Engineer: The target is a polyhydroxyalkanoic acid system family protein from Burkholderiales: MPVLHIRRSHALGLDRARELAARWTAEAEARFGMRCSPQPGEGADIVRFQRSGVQGELRVAADCFSLEARLGLVLGAFAPRIQAEIEANLDQLLAGEAGLPPATP

The starting nanobody, numbered sequentially along its chain, is: QVQLQESGGGLVQAGGSLRLSCAASGSISSFDAIDWDRQAPGKQRELVATILGNGGTGYADSVKGRFTISRDNAKNTVYLQMNSLKPEDTAVYYCNALKMPTVFDMREYWGQGTQVTVSS

Computed backbone of the complex, before any changes:
Amino acid sequence: MPVLHIRRSHALGLDRARELAARWTAEAEARFGMRCSPQPGEGADIVRFQRSGVQGELRVAADCFSLEARLGLVLGAFAPRIQAEIEANLDQLLAGEAGLPPATP
Amino acid sequence: QVQLQESGGGLVQAGGSLRLSCAASGSISSFDAIDWDRQAPGKQRELVATILGNGGTGYADSVKGRFTISRDNAKNTVYLQMNSLKPEDTAVYYCNALKMPTVFDMREYWGQGTQVTVSS
């Protein structure tokens, strides 16, 4: 069973990272039928997610996002493509944050 | 809209063989994967075999070495050759097709199913 590991550093701080993660997971629930379950953790949040053929977790920290996903037989056959598309999507989201003004004037 | 129709099910003695067919109303070359799943009474549906758009195949451990998935693009048909059948293989077999334009937009299409019964 293939396991995807995706990690991206950022400088958003925990509050802003939580906001971005909430939007990203809401989109996953609305568009892909994911069930996402946020769980509190020390220094970081864990969002567990699952659907048919996928299960995993997103770690949301002040300075990085870390995603681990286990793929079933069918989706596992597309693991390199899935990883590349998730990485591109995350890079695009983080680039949008880099263009935002500071949260406090 | 793609329609999938399974055929070839029936009653067979243990140790026997059957070949299931899944005929598509459109081109099967447009799908990223086409699968056979099965569901026995009172059990969860399980994946049996998959064939990818590039021709790669995958099988559940319970059927490896006994079942073979194949495709005929000209006939828009996917086959499941089932050899050395066991009573445990008794189930309704479903054809499932996957389109995945992006990993964020997956679409599945299901057939109606065909019954396979393996008697001892």
């Amino acid at each position: 069973m293939p396991v995807l590991h995706i990690r991206r550093s950022h400088a958003l701080g925990l509050d802003r990272a939580r906001e971005l993660a909430a939007r990203w997971t809401a989109e996953a629930e609305a568009r892909f039928g994911m069930r996402c379950s946020p769980q509190p953790g020390e220094g970081a949040d864990i969002v567990r997610f699952q659907r048919s053929g996928v299960q995993g977790e997103l770690r949301v920290a002040a300075d990085c996002f870390s995603l681990e996903a286990r793929l079933g037989l069918v989706l596992g056959a597309f693991a390199p493509r899935i990883q590349a598309e998730i990485e591109a999507n995350l890079d695009q989201l983080l680039a949008g944050e880099a263009g935002l003004p500071p949260a406090t004037p | 809209q793609v329609q999938l129709q399974e055929s070839g099910g029936g009653l067979v003695q243990a140790g026997g063989s059957l070949r299931l067919s899944c005929a598509a109303s459109g081109s099967i070359s447009s799908f990223d994967a086409i699968d056979w799943d099965r569901q026995a009474p009172g059990k969860q549906r399980e994946l049996v075999a998959t064939i990818l758009g590039n021709g790669g195949t995958g099988y559940a451990d319970s059927v490896k070495g006994r079942f073979t998935i194949s495709r005929d693009n000209a006939k828009n048909t996917v086959y499941l050759q089932m050899n050395s059948l066991k009573p445990e293989d008794t189930a309704v077999y479903y054809c499932n097709a996957l389109k995945m334009p992006t990993v964020f937009d997956m679409r599945e299409y299901w057939g109606q199913g065909t019954q396979v019964t393996v008697s001892s």

How does it sit?

Analyst: It lies against a largely helical surface. Framework L47 and CDR2 T50 cover target L73 and V74, while CDR2 L52 meets target A77 and F78. CDR1 D32 and A33 also rest on that F78, and D32 forms a salt bridge with target R81. CDR3 reaches from target L75 across to F32, E85 and N89. All structures and outcomes here are computed predictions, untested by experiment.

Engineer: The first step pairs the replacements T50K and M106L. Binder T50 covers target L73 and V74, and CDR3 M106 rests on target L75. Is this a downgrade?

Analyst: Yes, a large predicted downgrade. No reliable pose emerges, so the new contacts are unknown. A charged lysine may suit that greasy patch poorly, but either replacement could be responsible.

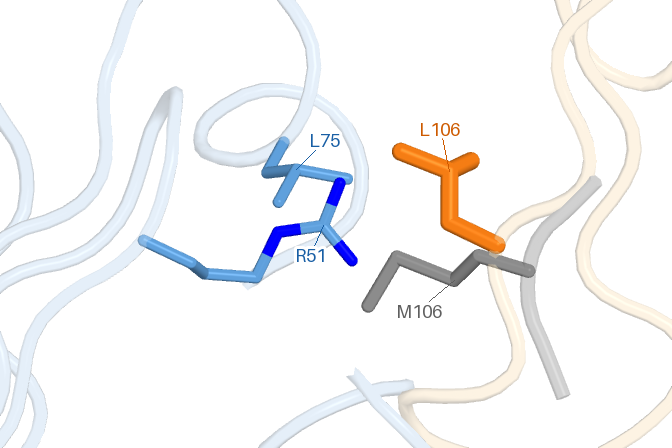
M106L laid onto the earlier design's pose near target R51 and L75, with the old side chain gray, the new one orange and target residues blue. Each close-up shows one of several predicted models, with close polar atoms joined by dashes; the text follows the consensus of the predictions, so the two can differ.

Engineer: What do T50I and L52V do to binding? Binder T50 lies on target L73 and V74, and L52 on A77 and F78.

Analyst: They weaken predicted binding, and the placement is uncertain. Both new residues are hydrophobic, so greasiness alone seems insufficient. Valine may be too short at 52.

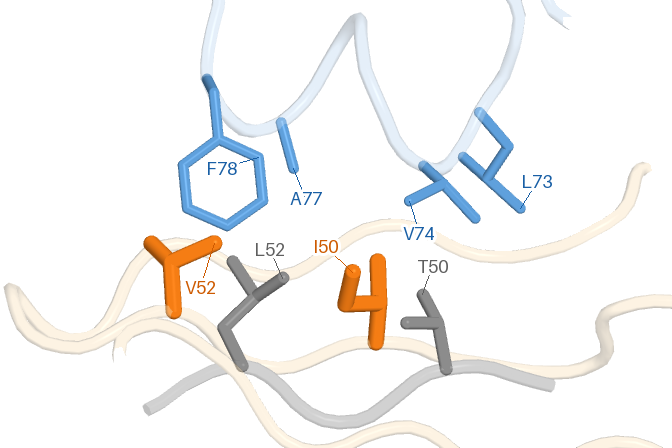
T50I and L52V beside target L73, V74, A77 and F78.

Engineer: In CDR3, V103 contacts target I82 and E85, with a backbone hydrogen bond to E85, and D105 grazes target F32. How do V103L and D105Y affect the bound state?

Analyst: The modelled bound state is destabilised. Without a dependable pose, there are no contacts to explain why.

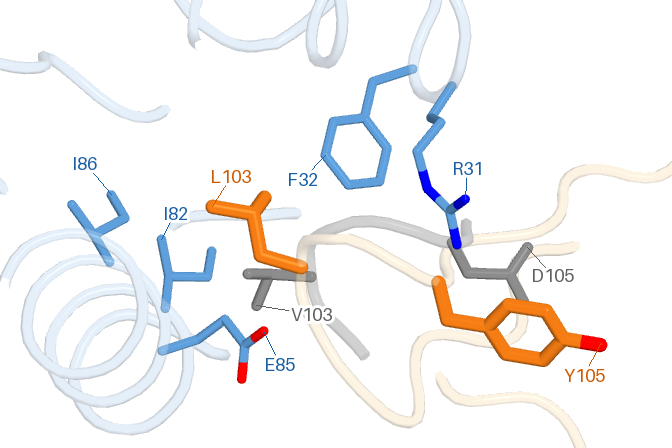
V103L and D105Y near target R31, F32, I82, E85 and I86.

Engineer: Do Y59L and M100Q improve binding? CDR2 Y59 brushes target L73, while CDR3 M100 rests on target F78 and makes a backbone hydrogen bond with R81.

Analyst: No, predicted binding is much worse, with no settled pose. Polar glutamine may cover an aromatic ring less well than methionine, though losing the tyrosine could matter too.

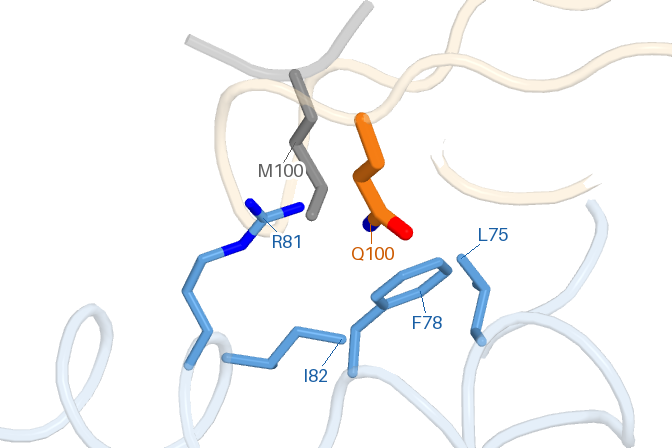
M100Q among target L75, F78, R81 and I82.

Engineer: Binder A33 touches target F78, and M106 touches target L75. Would I regret ordering A33S with M106E?

Analyst: Probably; predicted binding gets far worse. The pose is unreliable, but both replacements put polar groups where hydrophobic surfaces met, which is plausibly costly.

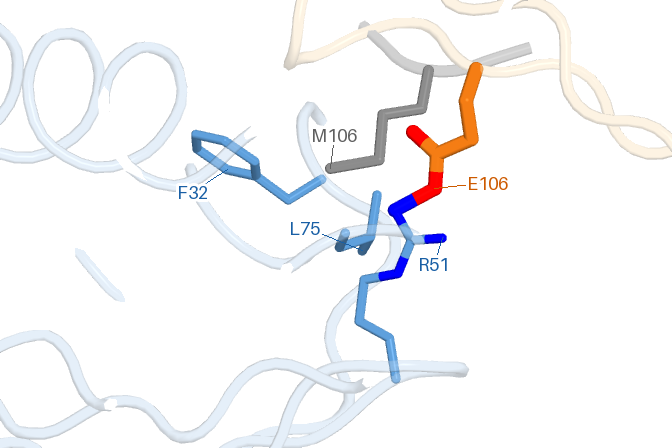
M106E near target F32, R51 and L75.

Engineer: Binder L52 meets target A77 and F78, and V103 meets I82 and E85. If I drop L52Y with V103F from the panel, do I miss a better binder?

Analyst: Yes, keep it; it is predicted to bind better and becomes the parent sequence. Y52 adds contact with target V74 and a hydrogen bond to the L73 backbone. F103 lies against target F32, V54, I82 and I86, keeping the backbone bond to E85. Binder M106 gains target R51, while D32 loses its salt bridge. The rings probably fill hydrophobic space more fully, though their contributions cannot be separated.

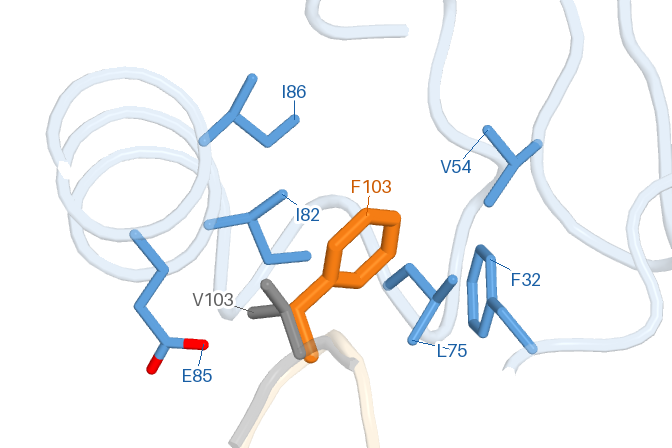
V103F among target F32, V54, L75, I82, E85 and I86.

Engineer: Binder D32 now rests on target F78, and M106 on target F32, R51 and L75. Are D32T and M106F a downgrade from the parent sequence?

Analyst: Yes, a predicted downgrade. T32 still touches target F78, and F106 keeps R51 and L75 but loses target F32. A rigid ring may fit here less well than flexible methionine.

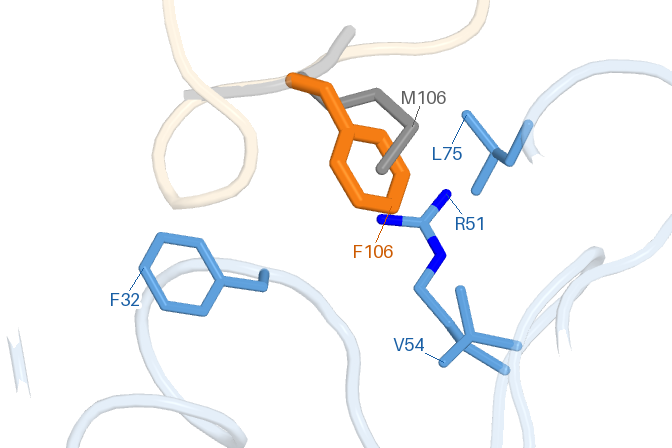
M106F beside target F32, R51, V54 and L75.

Engineer: What do Y52F and T102K do? Binder Y52 bonds to the target L73 backbone and covers V74, A77 and F78; CDR3 T102 skims target R81 and E85.

Analyst: They strengthen predicted binding, and both enter the parent sequence. F52 covers the same three residues without the hydrogen bond, so the hydroxyl appears dispensable. K102 only brushes target E85. Charge attraction might help, but the contacts do not clearly explain the gain.

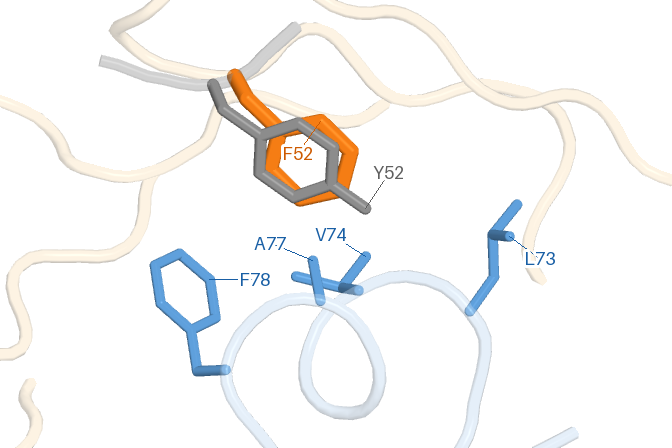
Y52F against target L73, V74, A77 and F78.

Engineer: In CDR3, P101 grazes target R81, and K102 grazes E85. How do P101Y and K102H affect the bound state?

Analyst: It is predicted to be destabilised. Y101 makes a backbone hydrogen bond with target R81, and H102 stays peripheral. Binder M100 gains target R81 and I82, and F104 trades target F32 for W24, while F103 loses V54 and M106 loses R51. Removing proline may reshape the loop unfavorably.

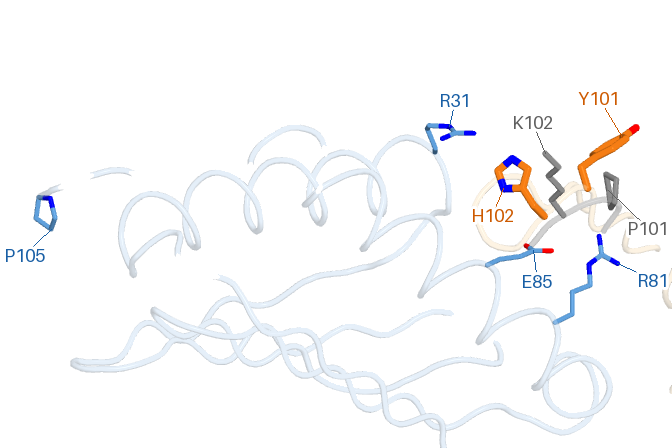
P101Y and K102H near target R31, R81 and E85.

Engineer: Do K102R and F104Y improve binding? Binder K102 skims target E85, and CDR3 F104 contacts target F32, E85, I86 and N89.

Analyst: Yes, in the prediction, and both are carried forward. R102 still only skims E85. Y104 lies against target F32, E85 and N89, hydrogen bonds to N89, and makes backbone bonds with target R31 and E85. Tyrosine probably suits this partly polar edge, although the improvement belongs to the pair. It comes despite binder F103 losing target V54 and M106 losing R51 and L75.

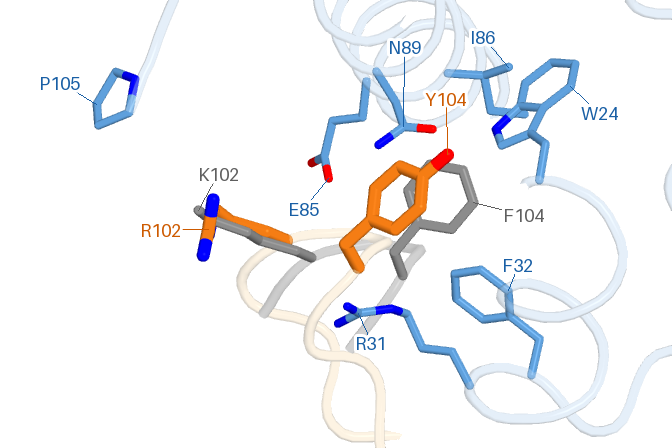
F104Y and K102R near target W24, R31, F32, E85, I86 and N89.

Engineer: CDR1 D35 lightly touches target V74, and CDR3 K99 has no lasting target contact. Would I regret ordering D35P with K99L?

Analyst: Not really; predicted binding is about unchanged, so the parent sequence stays. P35 settles against target V74, and L99 makes no stable contact. The extra hydrophobic contact brings no net gain in this pairing.

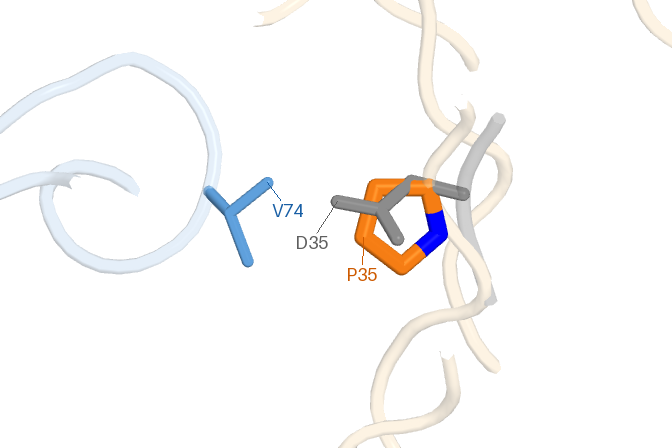
D35P beside target V74.

Engineer: Binder D32 touches target F78, and F52 covers V74, A77 and F78. Would dropping D32E with F52V mean missing a better binder?

Analyst: No, drop it; predicted binding declines sharply. E32 forms a salt bridge with target R81, and binder M106 regains L75, but V52 reaches only F78. Binder Y104 also loses its contact and backbone bond with target E85. The salt bridge seemingly cannot offset the lost coverage.

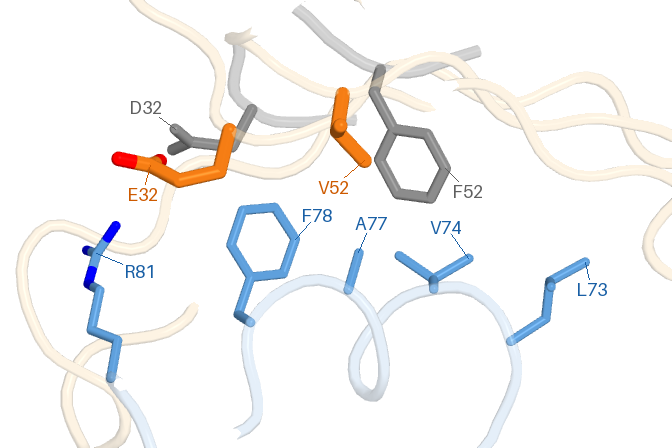
F52V and D32E near target L73, V74, A77, F78 and R81.

Engineer: Are D32E and Y104R a downgrade? Binder D32 rests on target F78, while Y104 contacts target F32, E85 and N89 and bonds with R31, E85 and N89.

Analyst: Yes, a predicted downgrade. E32 stays on target F78. R104 keeps the backbone bonds and the E85 contact, but loses target F32 and N89 and brings its positive charge close to target R31. That repulsion and the missing ring probably outweigh a new salt bridge from binder D105 to R31.

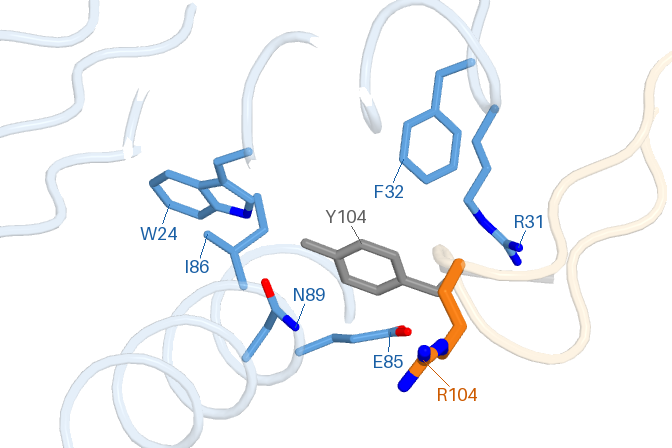
Y104R among target W24, R31, F32, E85, I86 and N89.

Engineer: What do D35L and F52Y do to binding? Binder D35 brushes target V74, and F52 covers V74, A77 and F78.

Analyst: They greatly weaken predicted binding. L35 contacts target V74 and Y52 bonds to the L73 backbone, but binder Y52 and T50 both lose V74. Binder D32 regains its salt bridge, while Y104 loses its backbone bond with target E85 and M106 loses target F32. Since Y52 served in an earlier parent sequence, leucine may be crowding its neighbors off V74.

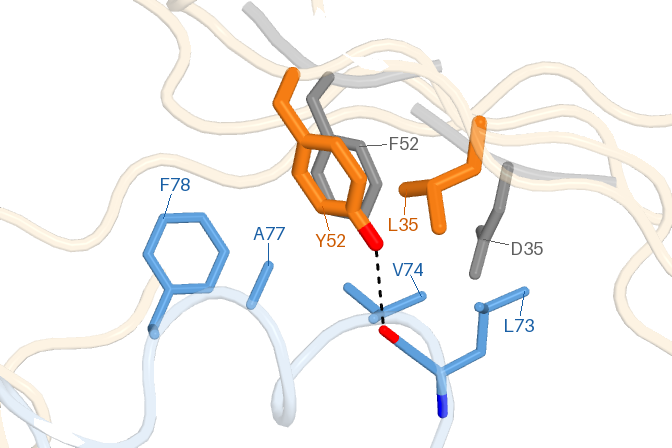
F52Y and D35L beside target L73, V74, A77 and F78.

Engineer: Binder R102 skims target E85, and Y104 engages target R31, F32, E85 and N89. How do R102K and Y104V affect the bound state?

Analyst: The modelled complex is strongly destabilised. K102 sits closer against E85, but V104 merely grazes target R31, F32 and E85, with none of the hydrogen bonds. Lysine was tolerated at 102 before, so the smaller side chain at 104 is the likelier cause.

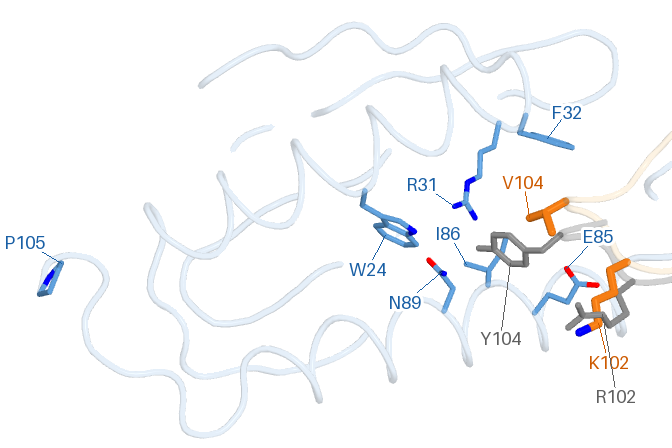
Y104V and R102K near target W24, R31, F32, E85, I86 and N89.

Engineer: Do G58H and F103L improve binding? CDR2 G58 grazes target L73; binder F103 contacts target F32, I82, E85 and I86, with a backbone bond to E85.

Analyst: No, the prediction is roughly neutral, and neither is kept. H58 rests on target L73, and L103 preserves the phenylalanine's contacts. Binder L98 gains target F78, while Y104 loses its backbone bond with E85. Leucine appears adequate at 103 in this setting, unless the histidine masks a loss.

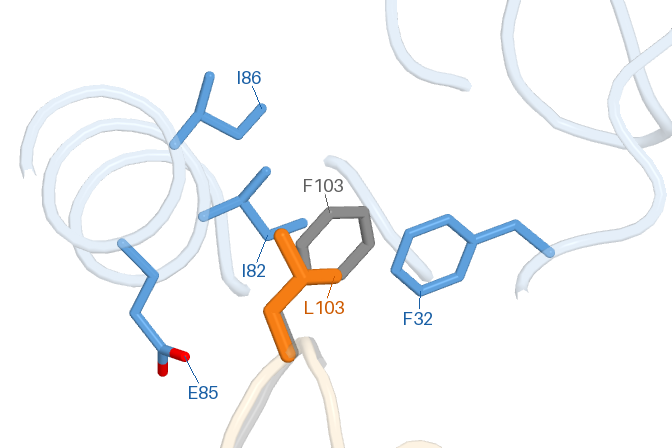
F103L among target F32, I82, E85 and I86.

Engineer: In CDR1, F31 has no persistent target contact, and D35 brushes target V74. Would I regret ordering F31L with D35P?

Analyst: No, predicted binding improves, and both join the parent sequence. P35 rests on target V74, while L31 makes no lasting contact. D35P was neutral alongside K99L, so the partner replacement seems to matter, in a way the contacts do not explain.

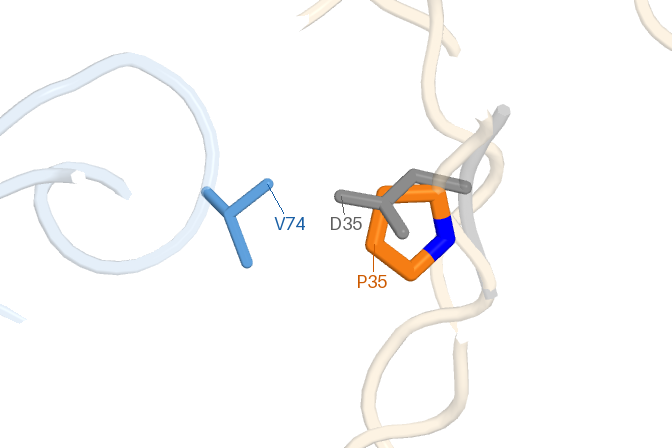
D35P against target V74.

Engineer: Which design is best overall?

Analyst: That one, carrying F31L, D35P, L52F, T102R, V103F and F104Y. It is predicted to bind far better than the start, with a confidently modelled interface. Its sequence is: QVQLQESGGGLVQAGGSLRLSCAASGSISSLDAIPWDRQAPGKQRELVATIFGNGGTGYADSVKGRFTISRDNAKNTVYLQMNSLKPEDTAVYYCNALKMPRFYDMREYWGQGTQVTVSS

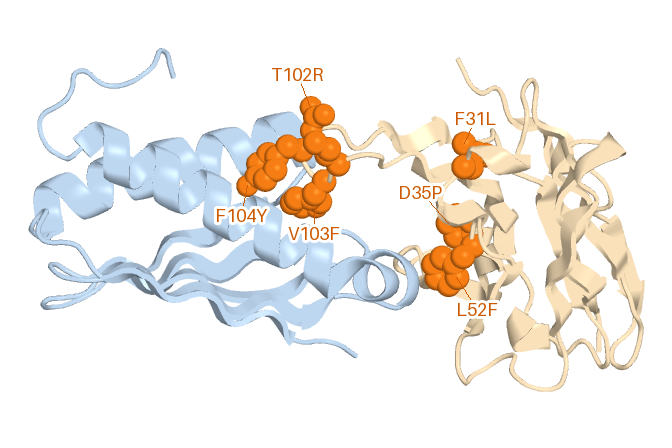
The whole final complex, with the target pale blue, the binder pale orange and side chains that differ from the start as orange spheres.

Engineer: So what does this target want from a binder?

Analyst: The predictions favor close, mostly hydrophobic coverage of two patches. On target L73, V74, A77 and F78, that means binder L47, T50, a compact P35 and a ring at 52, with D32 and M100 also on F78. Around target F32, I82 and I86, they favor a large hydrophobic residue at 103, tyrosine at 104 and methionine at 106. Hydrogen bonds with target R31, R81, E85 and N89, many through the backbone, hold CDR3 alongside, and binder E108 forms a salt bridge with target R51.

They disfavor valine at 52 or 104, arginine at 104 beside target R31, leucine at 35 together with tyrosine at 52, and trading hydrophobic coverage for polar groups or a salt bridge to target R81. Because the replacements come in pairs, each preference for a single position remains an inference.